# Editing a nanobody against ribosomal protein bL21

The target is large ribosomal subunit protein bL21 from Thermodesulfovibrio yellowstonii: MYAIIETGGKQFRVKSGDIVKIEKLNIEPGQEVIFDKVLLFKGNEGLKIGNPYIEGVKVKAEVIDEKKDKKVLVYSPPSKKAIHKLKGHRQWYTKIKIKEIVGG

The starting nanobody, numbered sequentially along its chain: EVQLVESGGGLVQPGGSLRLSCAASGFTIRDYSMHWVRQAPGKGLEWIGRISLFGSTKYAPSLKSLVTISRDNSKNTLYLQMNSLRAEDTATYYCVRITYYDDGTPDEHWGQGTTVTVSS

Modelled complex:
Amino acid sequence: MYAIIETGGKQFRVKSGDIVKIEKLNIEPGQEVIFDKVLLFKGNEGLKIGNPYIEGVKVKAEVIDEKKDKKVLVYSPPSKKAIHKLKGHRQWYTKIKIKEIVGG
Amino acid sequence: EVQLVESGGGLVQPGGSLRLSCAASGFTIRDYSMHWVRQAPGKGLEWIGRISLFGSTKYAPSLKSLVTISRDNSKNTLYLQMNSLRAEDTATYYCVRITYYDDGTPDEHWGQGTTVTVSS
């Protein structure tokens, strides 16, 4: 039913149909991506936990877009110095749509 | 093993239409993003388009009005419909299964190709 994957040094809980923001992949929008670092899988027949990864379980997704995070609404600095510092901490992300968990 | 076998190529008159087939074995075609690529004699590879995991299509801008990609999951077969064929569409046409791991490593499988010749 769901899996926990590791990508970009971070973990994400995913299931079919999810749209998830992850670390930038540098893969063109519209391309298929596979995540083979699966830490945990909860299926109909129970729970599997990797050590550290589950063999034979993969998550398939499509890259939707890549964008920089917006920072304006969280920060209300009174000076331009603070604004410039916040601009330097913007981060790229990749948006993916989960198709399915394979091998679970 | 993964295999892709293209068919349906041949000689066609300018202005004609042709449907190419790509029979897949060793995997279920519905589960993968599938692409068409062509190579004209003496030229480099040209991407035609793809059908995504979710069934959406995208085409090269120059070919968008001339081609349609579809699939028949019951026959495990990918199709390329080509209309209003021109001499410049003479090429070997390949179907390709392409995916990427999250580290950018590609996983590609190519068919052997089918040749289309547009000539009167």

Every structure and binding effect described here is a computational prediction, not a measurement.

## Across the binder's CDR loops

What happens to binding with Y to H at position 32, S to R at 56, D to Y at 102 and T to S at 105? Predicted binding is enhanced, and this variant becomes the baseline.

In CDR1, Y32 only grazes target E32 and K60, whereas H32 rests against E32 and hydrogen-bonds to it. In CDR3, Y102 gives up a hydrogen bond to target T7 but removes a negative charge near target D36. It keeps the contacts with target I34 and F35 and adds packing and a hydrogen bond to K37. Binder L53 also gains contacts with target K60 and E62, while positions 56 and 105 have no lasting contact before or after. This variant alone cannot show which edit matters.

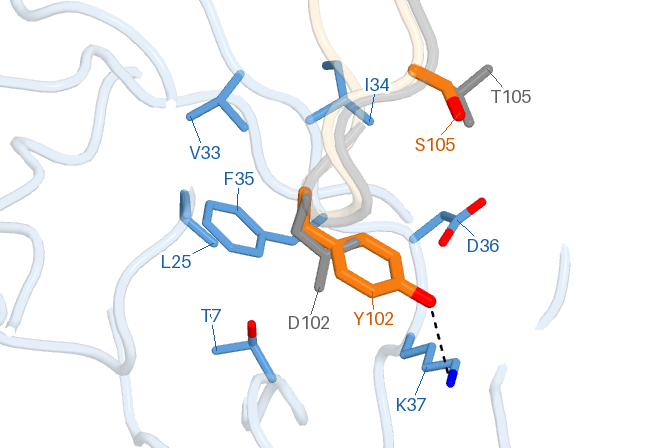
D to Y at position 102 and T to S at 105, with old side chains gray, new ones orange, and target residues including T7, F35, D36 and K37 blue. Throughout, dashed lines are the polar contacts of just the one model drawn; the text counts only contacts that most of the models share.

## The target strand from Q31 to F35 and its surroundings

Should Y to P at position 100 count as a gain in binding? No, it is predicted to lose heavily, and no reliable bound pose emerges. In CDR3, Y100 lies against target I27 and Q31 while its backbone pairs with that of target E32 and I34, as neighbouring strands do in a sheet. Proline lacks both the aromatic ring and a backbone NH, so it plausibly disrupts the packing and the pairing.

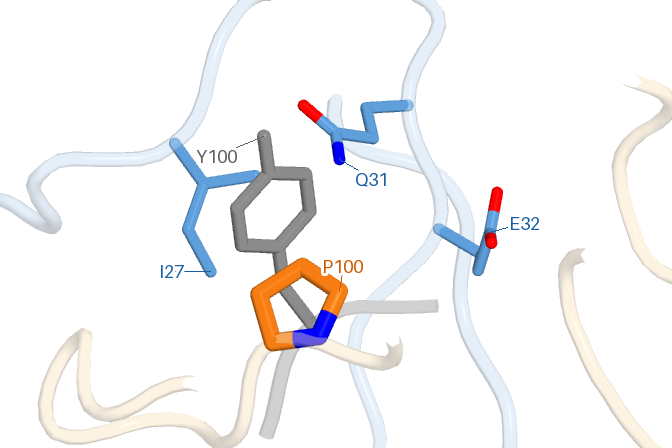
Y to P at position 100, beside target I27, Q31 and E32.

Should we worry about combining H to K at position 32, F to A at 54, Y to S at 100 and Y to A at 101? Yes, binding is predicted to worsen greatly, leaving the binder's placement uncertain. Besides replacing the histidine at target E32, the variant strips away aromatic packing: F54 on target E62, K97 and K99, Y100 on I27 and Q31, and Y101 on I34 and D36. The loss cannot be assigned to any one edit.

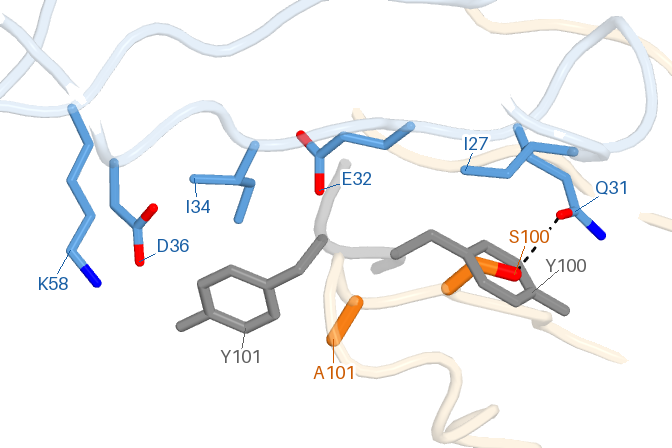
Y to S at position 100 and Y to A at 101, with target I27, Q31, I34 and D36.

Does Y to A at position 100 compromise binding? Yes, predicted binding is severely compromised, with no dependable pose. Unlike proline, alanine can make the same backbone hydrogen bonds as tyrosine. The result therefore suggests that the side chain's packing against target I27 and Q31 matters in its own right.

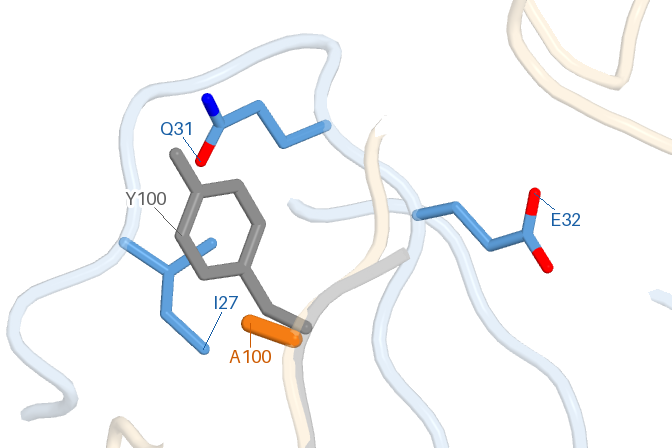
Y to A at position 100, next to target I27, Q31 and E32.

Does the binder do better with D to R at position 31, R to Q at 50, S to Y at 52 and Y to D at 101? No, modelled binding is far worse, and no convincing complex forms. In the baseline, binder D31, R50 and S52 hydrogen-bond to target K60, G30 and E62 respectively, and Y101 leans on target I34 and D36. Tyrosine may crowd the space serine occupies, and D101 may repel target D36, but neither effect is isolated.

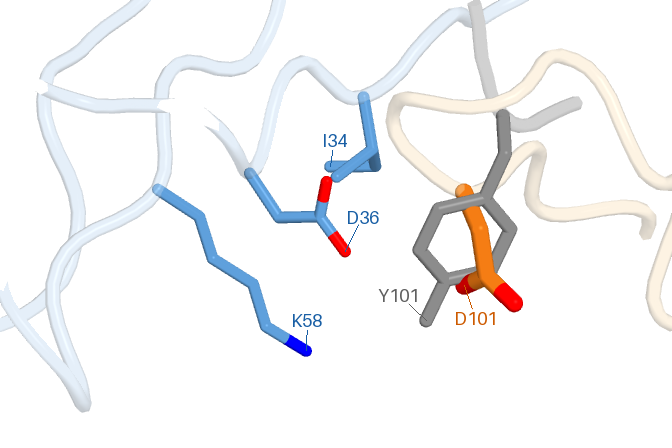
Y to D at position 101, overlaid on the baseline's pose, with target I34, D36 and K58.

What is the consequence of H to Y at position 32 alone? Predicted binding is sharply reduced, and the pose becomes uncertain. The edit removes the histidine that packs and hydrogen-bonds at target E32, where a compact ring with an NH donor seems to fit better than a longer phenol. The starting design does dock with Y32, however, so the size of the penalty apparently depends on the surrounding sequence.

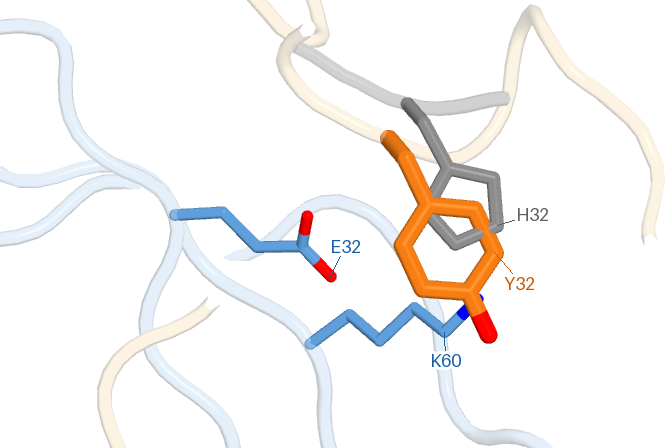
H to Y at position 32, with target E32 and K60.

Is Y to S at position 101 a gain-of-binding edit? Yes, it gains predicted binding and joins the baseline. Y101 packs against target I34 and D36, whereas S101 only brushes I27, V33 and I34. Binder R50 also loses its hydrogen bond to the backbone of target G30. These losses do not explain an improvement, though a smaller residue might let its neighbours settle more easily along the target strand.

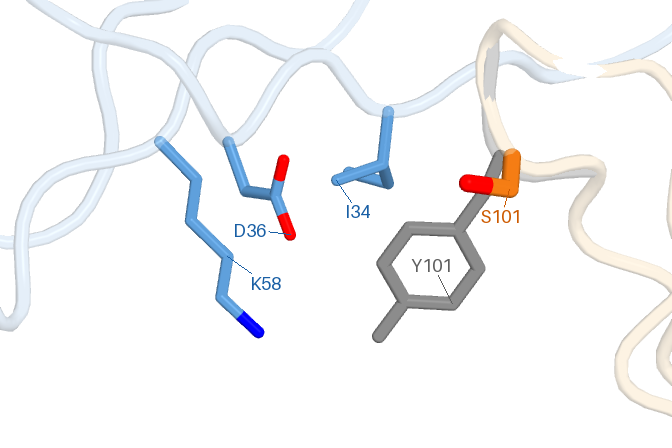
Y to S at position 101, near target I34, D36 and K58.

## CDR1, CDR2 and the target surface around E32 and E62

Is there reason to fear R to S at position 30? No, it seems to leave predicted binding alone, and the baseline keeps R30. Neither residue holds a steady contact from this CDR1 position. Elsewhere, binder H35 gains a hydrogen bond to target Q31 and binder L53 loses its packing against target K99, with no evident net effect.

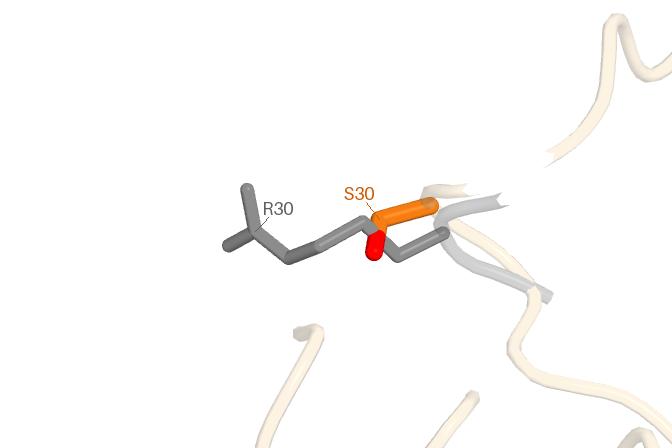
R to S at position 30, with no target residue near enough to draw.

With S101 now in place, does H to Y at position 32 compromise binding? Yes, computed binding again falls steeply, and the binder finds no trustworthy pose. Histidine is thus preferred with either tyrosine or serine at 101, which strengthens the inference that its fit against target E32 supports the interface.

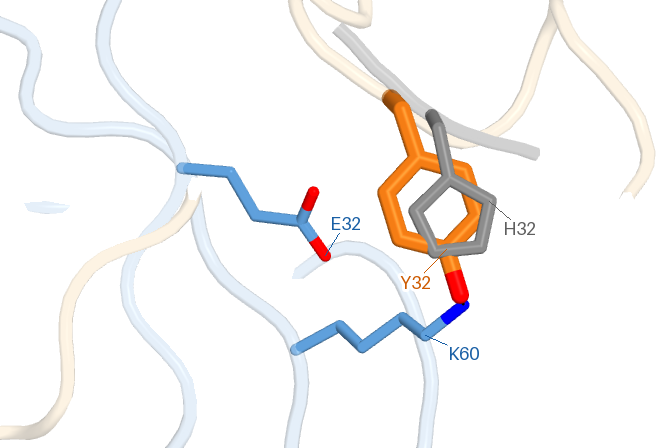
H to Y at position 32, beside target E32 and K60.

Does the binder hold the target better with L to K at position 53? No, it is predicted to do far worse, with no well-defined complex. In CDR2, L53 nestles among target E32, K60, A61, E62 and K99 and makes a backbone hydrogen bond with E62. The glutamates might seem to invite lysine, but leucine probably packs on the nonpolar stems of these charged residues. Lysine would put a partly buried positive charge near target K60 and K99.

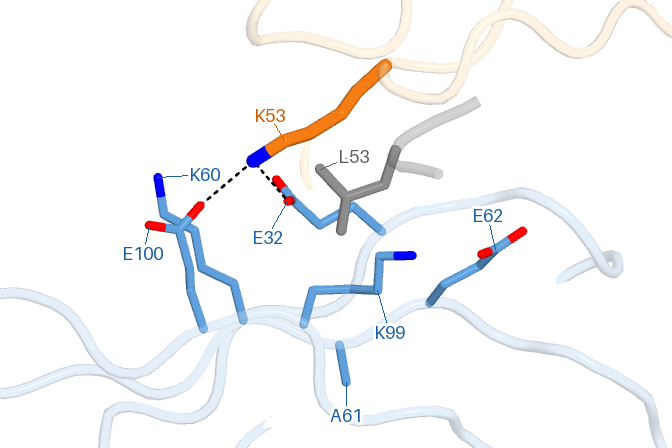
L to K at position 53, among target E32, K60, A61, E62 and K99.

How does binding respond to H to K at position 32, S to N at 52, I to Y at 98 and Y to H at 102? It is greatly reduced in the prediction, and no reliable pose remains. The edits replace the hydrogen-bond partners of target E32, E62 and K37, and add bulk where binder I98 only skims target E32. Given the other results at position 32, losing histidine is a reasonable suspect, but any of these edits could contribute.

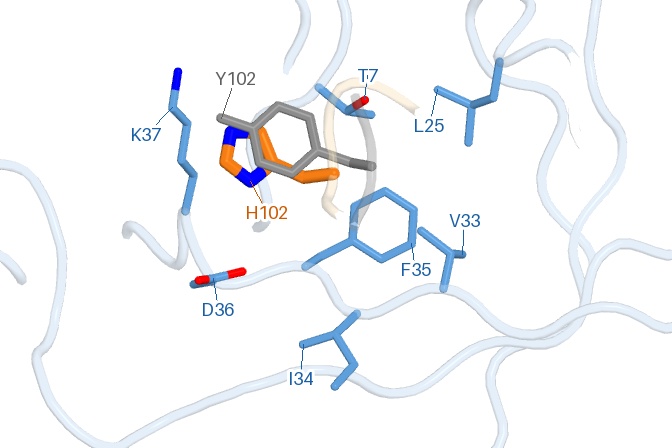
Y to H at position 102, with target I34, F35, D36 and K37.

Do H to S at position 32, S to H at 33, S to Y at 52 and Y to L at 102 add up to a gain? No, they bring a large predicted loss, and the binder cannot be placed with confidence. Binder S33 and S52, which hydrogen-bond to target E32 and E62, become rings that may not fit. The H32 ring disappears too, and leucine lacks the hydroxyl that Y102 can offer target K37. These possible causes cannot be separated.

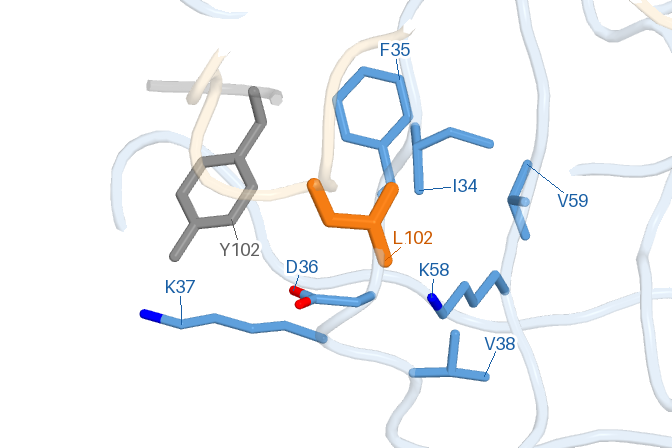
Y to L at position 102, overlaid on the baseline's pose, with target I34, F35, D36 and K37.

## Beside target I27 and Q31, and at the edge of CDR2

Should Y to L at position 100 be a concern? Yes, binding is predicted to worsen, though less than with alanine or proline. Like tyrosine, leucine packs against target I27 and Q31 and keeps the backbone pairing with E32 and I34. Its nonpolar bulk appears sufficient to preserve the pose, while tyrosine's broad ring probably covers this patch better.

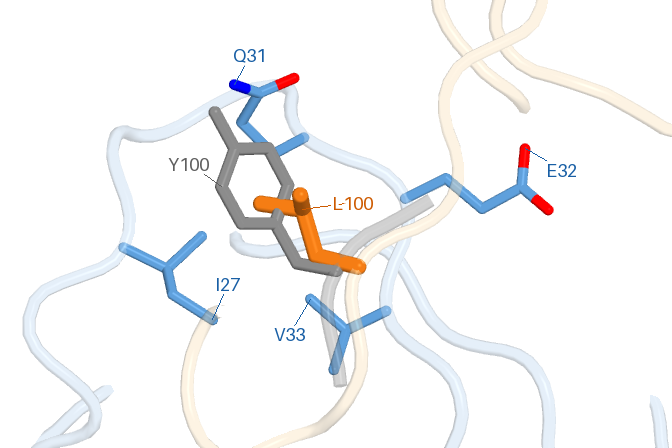
Y to L at position 100, with target I27, Q31, E32 and V33.

Does R to Y at position 56 weaken binding? No, predicted binding is intact but no better, so R56 stays. Arginine makes only glancing contact with target E62, and tyrosine makes none that persists. The charge at this CDR2 position seems to contribute little. Binder R50 regains its hydrogen bond to the backbone of target G30, without apparent benefit.

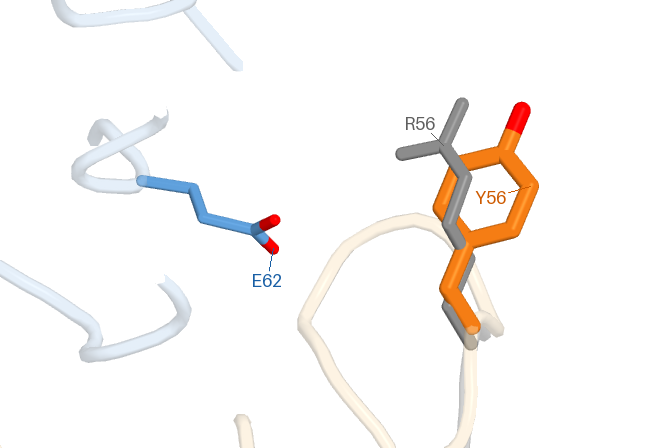
R to Y at position 56, near target E62.

Is binding better with Y to T at position 100? No, it is expected to be far worse, and the pose is no longer dependable. Threonine is short, polar and branched close to the backbone, so it probably cannot cover target I27 and Q31. The single edits here form a consistent series: tyrosine fares best, leucine is intermediate, and the smaller residues fare poorly.

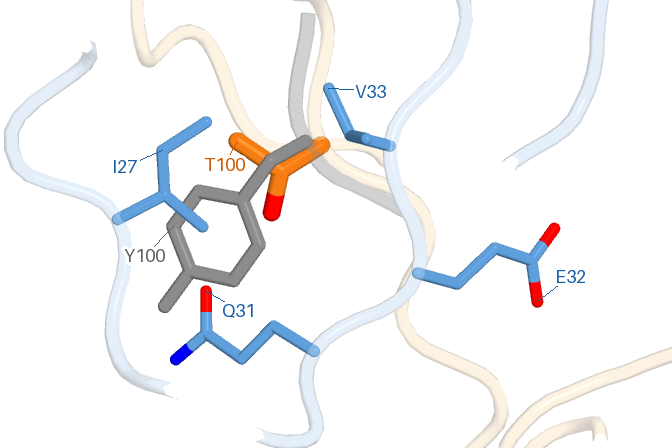
Y to T at position 100, beside target I27, Q31, E32 and V33.

## The base of CDR3

What does E to K at position 108 do to binding? It enhances predicted binding, and K108 enters the baseline. Neither residue touches the target steadily, so contacts do not explain the gain. Reversing the charge might alter longer-range electrostatics or the loop's preferred shape, but both ideas are conjecture.

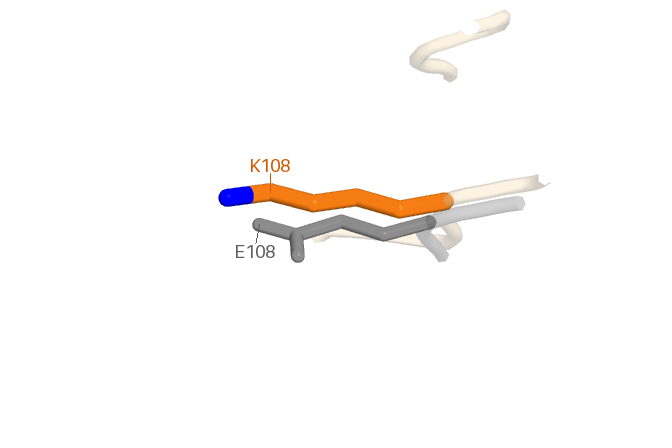
E to K at position 108, with no target residue close enough to show.

Does D to T at position 107 qualify as a gain in binding? No, the predicted effect is neutral, and D107 remains. Neither residue has a lasting contact with the target. Removing a negative charge from this part of CDR3 is evidently not always enough to help.

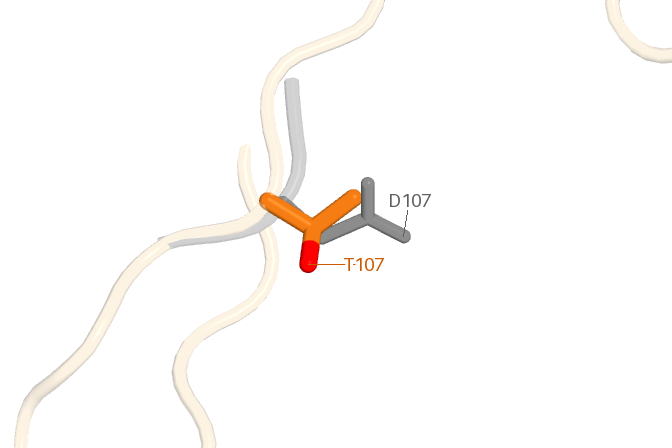
D to T at position 107, with no target residue within drawing range.

## What the target wants from a binder

The best design overall is predicted to bind far better than the start, with a confidently modelled interface. It carries Y to H at position 32, S to R at 56, Y to S at 101, D to Y at 102, T to S at 105 and E to K at 108.

Its sequence is: EVQLVESGGGLVQPGGSLRLSCAASGFTIRDHSMHWVRQAPGKGLEWIGRISLFGRTKYAPSLKSLVTISRDNSKNTLYLQMNSLRAEDTATYYCVRITYSYDGSPDKHWGQGTTVTVSS

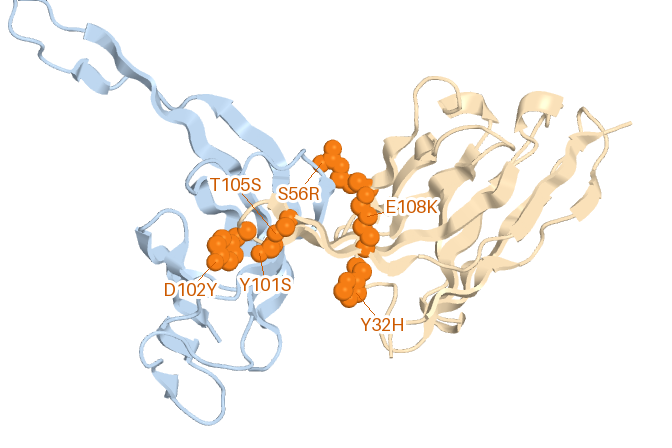
The whole final complex, with the target pale blue, the binder pale orange and the side chains that differ from the start as orange spheres.

The predictions favor a CDR3 that pairs its backbone with target E32 and I34. Along that stretch, binder T99 hydrogen-bonds to target E32, a large aromatic Y100 covers target I27 and Q31, and Y102 meets target F35 and K37, although Y102 is never tested alone. Between the tyrosines, a small serine at 101 does better than another tyrosine.

In CDR1, they favor histidine at 32, which in the final design hydrogen-bonds to target E32 and K60. In CDR2, they favor nonpolar L53, flanked by S52 bonding to target E62 and F54 lying against target E62, K97 and K99; those flanking residues are changed only in combinations. Away from the contacts, lysine is preferred to glutamate at 108, and positions 30, 56 and 107 tolerate the substitutions tried.

The choices predicted to be worth avoiding are a small residue or proline at binder position 100, tyrosine in place of H32, and lysine in place of L53.